Biochemist: The target is a PIN domain-containing protein from Katanobacteria: MDIFIDASAFIALWNADDTNHKAAITKSQTLVQENAQVFTSNIVVCEVLTVLSLRISKQKALEFGETVFDNGLNVVLIDEDLQHDSWEIFRKIAGKNVSFFDCTAFALMQSVDVKKVFSFDQDFKKQGFYLV

The starting binder is a nanobody, numbered sequentially rather than by an antibody scheme: QVQLVESGGGLVQAGDSLRLSCAASGRRIFQPYVGWFRQAPGKERERVASILILSGIIDYADSVKGRFTISRDNAKRTLYLQMNTLKPEDTAVYYCAAKAQSGVIYWGQGTQVTVSS

A model of the two together, with the target as the first chain:
């Protein structure tokens, strides 16, 4: 597992009106060309399904879900230990704009020693991760 | 680990349609790139249509845009190529392909499509 994909990247890929849509498409093509080992979390999937359903349509959310669930993408479970680690990170981070969802990603990436993220959220960079 | 089997090829007349199928079996591993390729006699294998799985974005070779449609049925693990308005220059062996994250490309055995004028 080399590159974590967060919700902002999936939303950009699956919403043609997203300001980062074209950049997300280009980056995803590069990741395939470089044989990148990508993964995400169940929390990211939940967030993306919800956002696509509310912002675009139920149909778009179903298309995303079928792509993720039916193609063997590595979706890591945020278990009890990771949830606890996420809570500790959330308590320590001062800014109101860093969501608990982001903290689950930080905790997961730290637990598996992954530095790279496919994201458009600068909070990952602020936490010392490398935006791909 | 993954096996791909094409079907649906044959001999047709110019202007006809064909639908190719590619059934996948074996381990379910993430394949970020899937597509159809073709190789005419004496030519290099060329991409016909592909899907970038993370986004669902589809890309077509210019020579087939508007005539061919790639699609897939995830539940059946099957990739399709609907080929409409076939031309003699579409004559080739058609291959399906899936690229694993490792960089390994799995190929089917190919199915012959022959378009007579």
């Amino acid at each position: 597992m080399d590159i974590f994909i967060d919700a902002s990247a999936f939303i950009a890929l699956w919403n043609a009106d997203d300001t980062n849509h074209k950049a997300a498409i280009t980056k995803s093509q590069t990741l395939v060309q470089e044989n990148a080992q990508v993964f995400t979390s169940n929390i990211v999937v939940c967030e993306v399904l919800t956002v696509l359903s509310l912002r675009i349509s139920k149909q778009k959310a179903l298309e995303f879900g079928e792509t993720v669930f039916d193609n063997g993408l590595n979706v890591v479970l945020i278990d009890e230990d990771l949830q606890h680690d996420s809570w500790e990170i959330f308590r320590k981070i001062a800014g109101k704009n860093v969501s608990f969802f982001d903290c689950t990603a930080f905790a997961l990436m730290q637990s598996v020693d992954v530095k790279k993220v496919f994201s458009f959220d600068q909070d990952f960079k602020k936490q010392g991760f490398y935006l791909v | 680990q993954v096996q791909l089997v094409e079907s649906g090829g044959g001999l047709v007349q110019a202007g006809d349609s064909l639908r190719l199928s590619c059934a996948a079996s074996g381990r379910r591993i993430f394949q970020p790139y899937v597509g159809w390729f073709r190789q005419a006699p004496g030519k290099e294998r060329e991409r016909v249509a592909s899907i970038l799985i993370l986004s669902g974005i589809i890309d077509y070779a210019d020579s087939v845009k508007g005539r061919f449609t790639i699609s897939r049925d995830n539940a059946k693990r099957t990739l399709y190529l609907q080929m409409n308005t076939l031309k003699p220059e579409d004559t080739a062996v058609y291959y399906c392909a899936a690229k694993a994250q490792s960089g390994v490309i799995y190929w089917g055995q190919g199915t012959q499509v022959t378009v007579s004028s």

Where do they meet?

Structural biologist: The site combines target helices bearing L13, W14, I25 and V32, strand residues I5, Q37 and V38, and loops including N35 and F69 through N74. The structures are computed, and each binding verdict is a prediction from a modeled interface.

Biochemist: The first step swaps the binder's S to V at position 55.

Structural biologist: Predicted binding is much weaker. This CDR2 serine rests against target L13, and with valine the model finds no reliable pose. A branched side chain may be too bulky here.

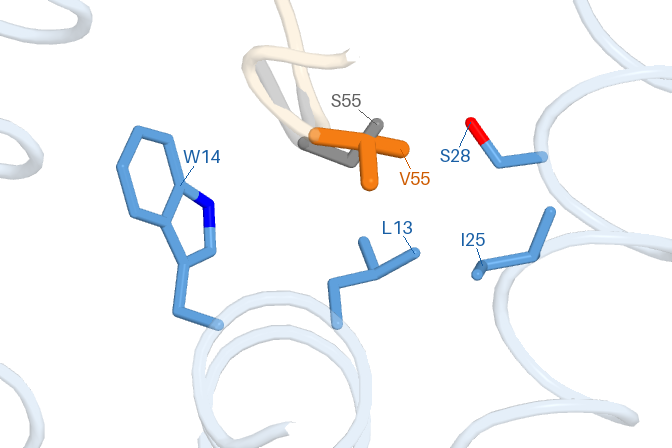
S to V at position 55 near target L13, W14, I25 and S28, with the old side chain gray, the new one orange and the target blue. Throughout, dashed lines are the polar contacts of just the one model drawn; the description keeps to bonds found in a majority of the models.

Biochemist: What about K to I at position 99, Q to V at 101 and G to L at 103?

Structural biologist: That variant is far less likely to bind, by the model. In CDR3, K99 hydrogen-bonds to target V32 and N35, Q101 bonds to Q37 and V38, and G103 grazes N35. Placement becomes uncertain, plausibly because greasy side chains cannot replace the polar ones.

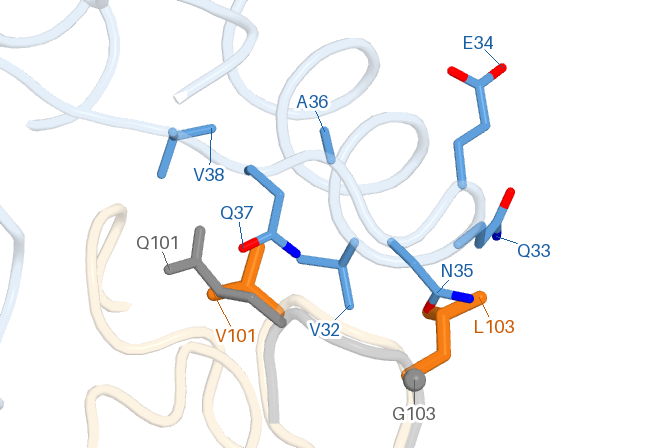
Q to V at 101 and G to L at 103, overlaid on the earlier pose beside target N35, Q37 and V38.

Biochemist: And I to P at position 29?

Structural biologist: It is a much poorer predicted binder. I29 only brushes target N71, so lost contact hardly explains the unsettled pose. Proline may distort CDR1.

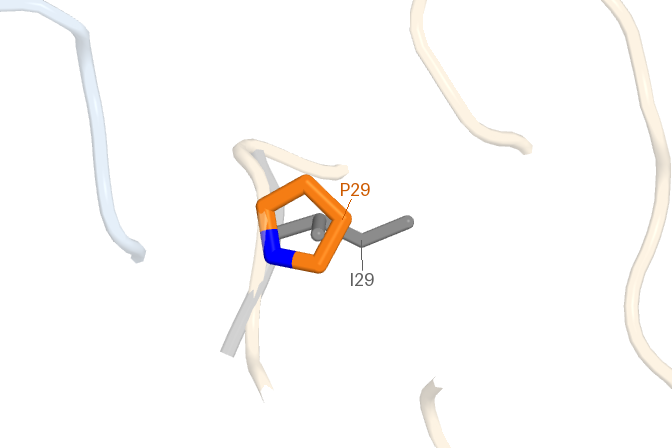
I to P at position 29, with no target residue close enough to show.

Biochemist: K to R at position 99?

Structural biologist: Far inferior by the score, with no dependable pose. The charge is retained, so lysine's bonds to target N35 and the V32 backbone may depend on its reach and compact tip.

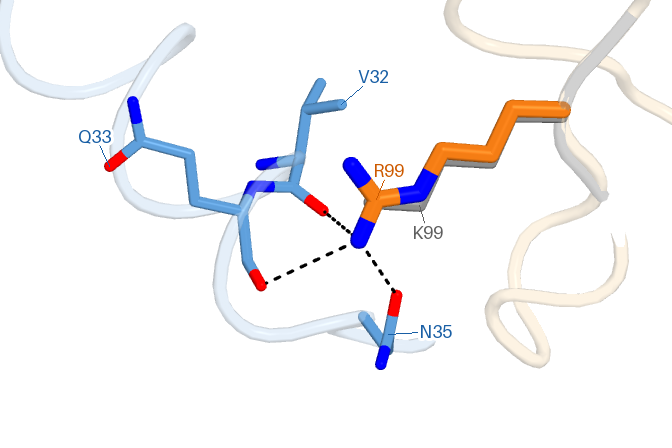
K to R at position 99 beside target V32, Q33 and N35.

Biochemist: R to H at position 28, with L to F at 54?

Structural biologist: Predicted binding is weaker. R28 in CDR1 bonds to the target D70 backbone, while L54 in CDR2 lies against target I5 and L73 and bonds through its backbone to W14. The variant has no convincing placement. Histidine may fall short, or phenylalanine may fit badly.

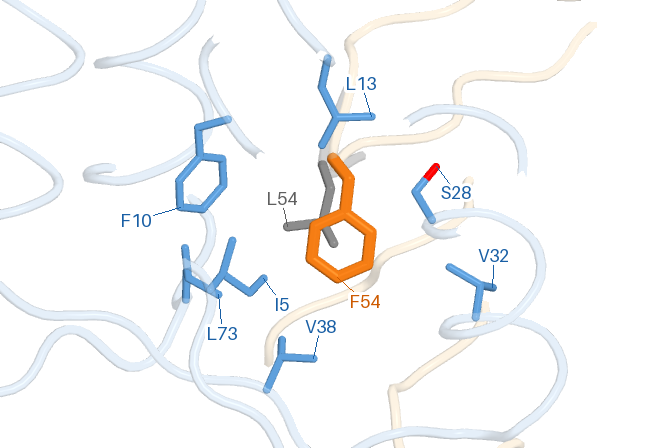
L to F at position 54 among target I5, F10, L13 and L73.

Biochemist: Suppose L to F at position 54 comes with F to Y at 30.

Structural biologist: By the model, that is much less likely to bind. F30 in CDR1 nestles against target V38, N71, G72 and L73, and the variant cannot be placed with confidence. Burying tyrosine's hydroxyl could be costly, though the swap at 54 is also suspect.

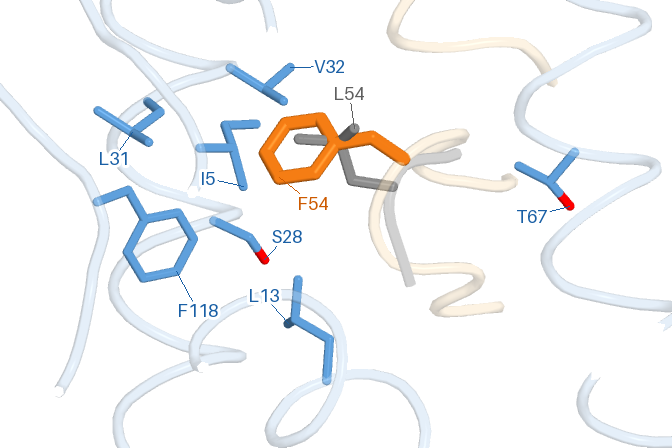
L to F at position 54 near target I5, L13, L31 and F118.

Biochemist: Next come Y to A at position 33, S to A at 55 and V to E at 104.

Structural biologist: This is a better predicted binder and becomes the best design so far. Position 33 still skims target V32, A55 lightly meets L13 and S28, and 104 makes no lasting contact. Binder F30 loses target V38 and binder L54 loses I5, so the contacts don't explain the gain.

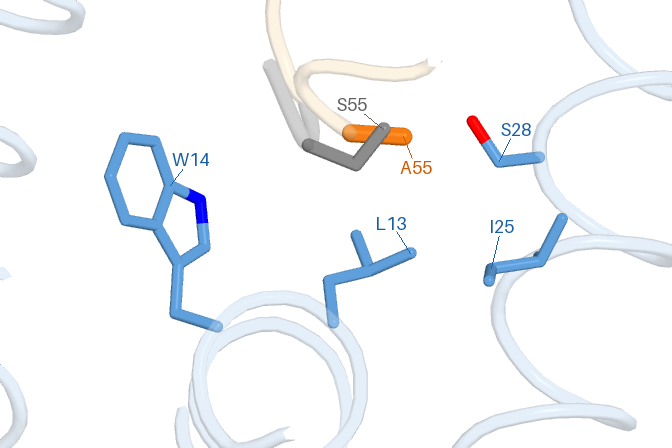
S to A at position 55 beside target L13, W14, I25 and S28.

Biochemist: From there, A to D at position 55 and I to M at 57?

Structural biologist: It is inferior by the score. D55 presses against target L13 and I25, and M57 keeps isoleucine's contact with I25. Binder F30 regains target V38 but loses N71, and binder L54 regains I5. A charge beside hydrophobic residues may outweigh the added packing.

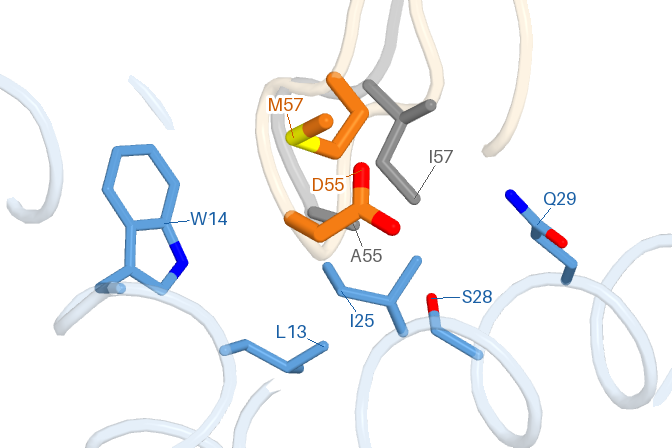
A to D at 55 and I to M at 57 near target L13, I25 and Q29.

Biochemist: F to H at position 30, A to Y at 55 and Q to S at 101?

Structural biologist: Predicted binding is far weaker, and the pose is unresolved. Histidine brings polarity to the contact with target L73, tyrosine may crowd L13, and serine may not reach V38. Any of these could be responsible.

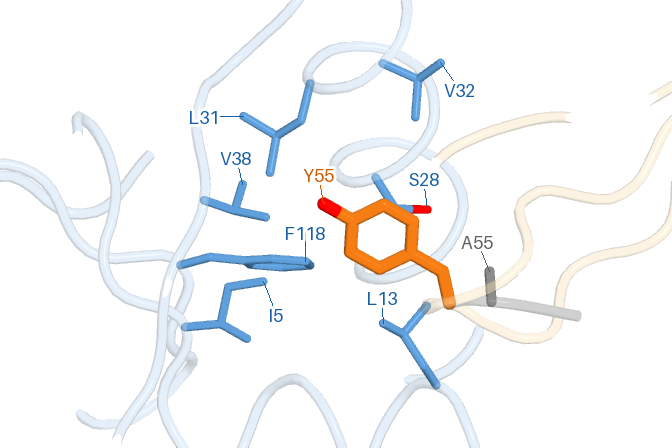
A to Y at position 55 among target I5, L13, S28 and V32.

Biochemist: L to Q at position 52, plus K to N at 99?

Structural biologist: A far poorer predicted binder, without a trustworthy pose. L52 in CDR2 covers target Q29 and V32. Glutamine probably suits that valine less well, and asparagine may be too short for lysine's bonds.

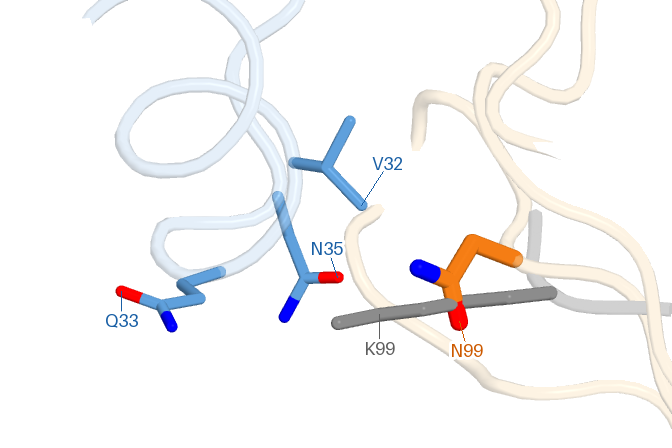
K to N at position 99 beside target V32, Q33 and N35.

Biochemist: R to Y at position 28, A to E at 33 and L to P at 52?

Structural biologist: Much inferior by the score, and no clear pose emerges. The swaps remove the arginine that bonds to target D70, put a charge near V32 and may bend CDR2. Their effects can't be separated.

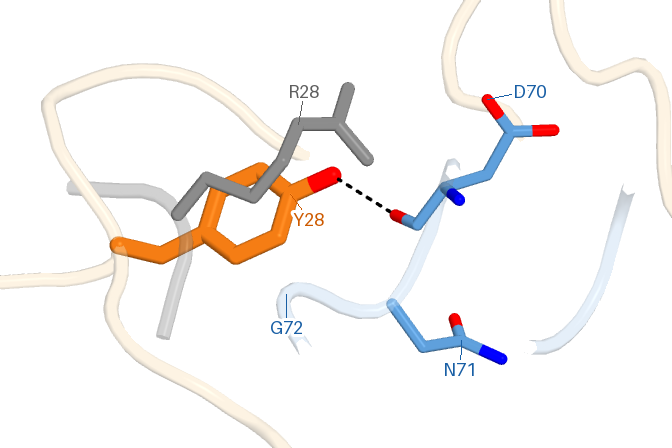
R to Y at position 28 beside target D70, N71 and G72.

Biochemist: P to S at position 32, with I to L at 57?

Structural biologist: The model rates it more likely to bind, making it the best design so far. Binder S32 keeps proline's contact with target V32, while L57 only grazes I25 and Q29. Binder L52 gains target S28, binder L54 gains I5, and binder I53 loses N71. The loops may be seating differently.

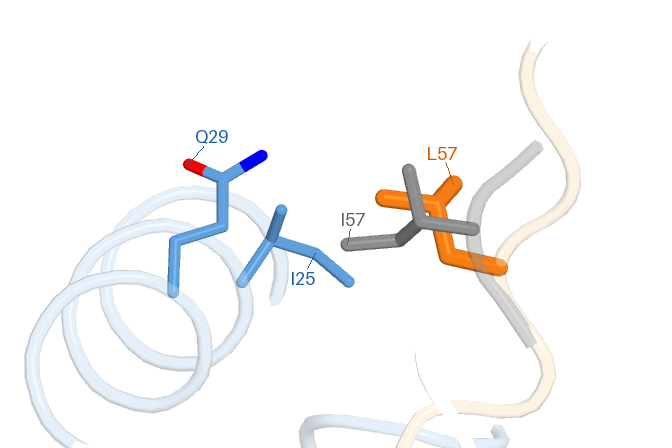
I to L at position 57 beside target I25 and Q29.

Biochemist: L to V at position 54 and G to Q at 103?

Structural biologist: Predicted binding is much weaker, with the placement in doubt. Leucine reaches target I5, F10 and L73, and valine may leave that pocket underfilled. Replacing the glycine near target N35 could also matter.

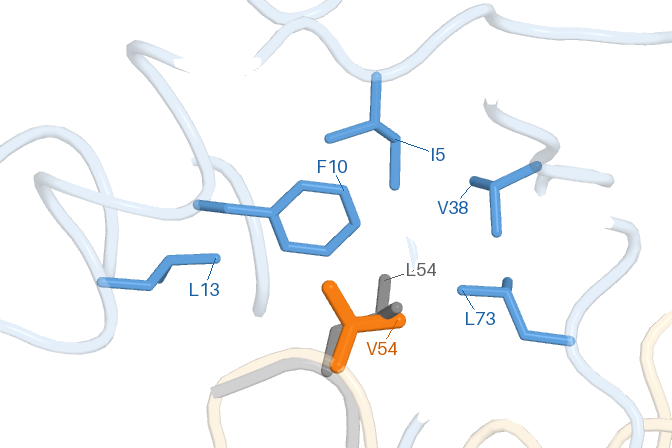
L to V at position 54 among target I5, F10, L13 and L73.

Biochemist: Q to F at position 31?

Structural biologist: It is superior by the score and is now the best design so far. Both side chains in this CDR1 position make only glancing contact with target N71, so the interface offers no clear reason.

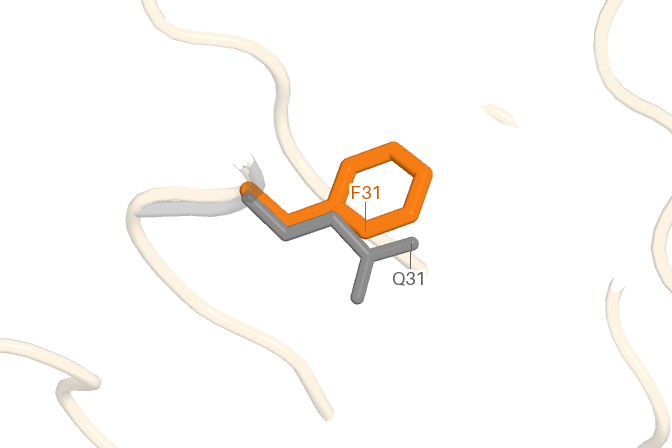
Q to F at position 31, with no target residue near enough to draw.

Biochemist: F to A at position 30, S to T at 32 and S to D at 102?

Structural biologist: That is a much poorer predicted binder. A30 keeps target G72 but loses N71 and L73. T32 still meets target V32, and D102 still skims N35 and Q37. Binder F31 and I53 pick up contacts with target N71, but these apparently cannot compensate. The missing ring is the likeliest cause.

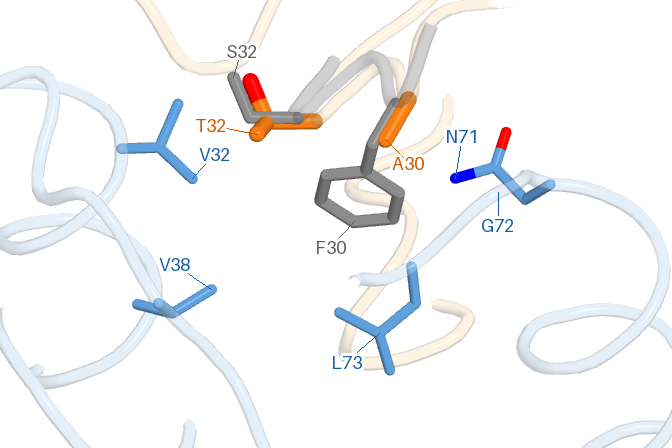
F to A at 30 and S to T at 32 near target V32, N71, G72 and L73.

Biochemist: V to I at position 34 and L to M at 54?

Structural biologist: Predicted binding is far stronger, so both swaps are kept. Position 34 has no persistent target contact either way. M54 retains target I5 and the backbone bond to W14, trading L73 for L13, S28, V38 and F118. Binder I53 takes up target L73, binder F30 trades G72 for target N74, binder R72 moves from N71 to T67, and binder L52 loses Q29. Flexible methionine probably fills the pocket better, though its effect isn't isolated.

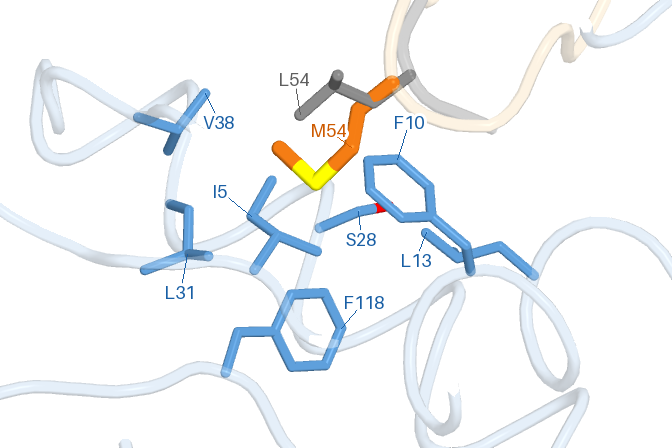
L to M at position 54 among target I5, L13, S28, V38 and F118.

Biochemist: Which design is best overall?

Structural biologist: That last one, a far better predicted binder than the start, with a confidently modeled interface. It carries F31, S32, A33, I34, M54, A55, L57 and E104: QVQLVESGGGLVQAGDSLRLSCAASGRRIFFSAIGWFRQAPGKERERVASILIMAGLIDYADSVKGRFTISRDNAKRTLYLQMNTLKPEDTAVYYCAAKAQSGEIYWGQGTQVTVSS

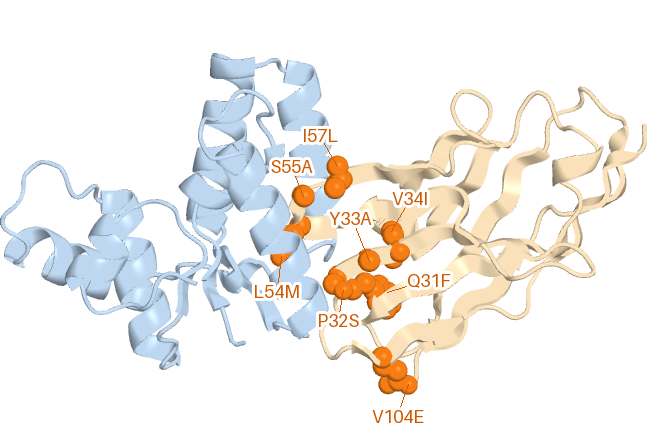
The final complex, with the target pale blue, the binder pale orange and side chains changed from the start as orange spheres.

Biochemist: So what does this target want from a binder?

Structural biologist: The predictions favor a hydrophobic center: flexible M54 in the target's I5, L13, V38 and F118 pocket, aromatic F30 and aliphatic I53 against target L73, and L52 on target V32. Small side chains suit binder positions 55 and 32.

Around that center they favor lysine at 99, now resting on target V32, and hydrogen bonds from binder Q101 to target V38 and binder S102 to N35. Framework R72 and N74 bond to the target backbone around T67.

They disfavor arginine at 99, proline at 29 and valine at 55. On weaker evidence from combined swaps, they also argue against bulk or charge at 55, phenylalanine or valine at 54, replacing F30 or L52, and making CDR3 greasy.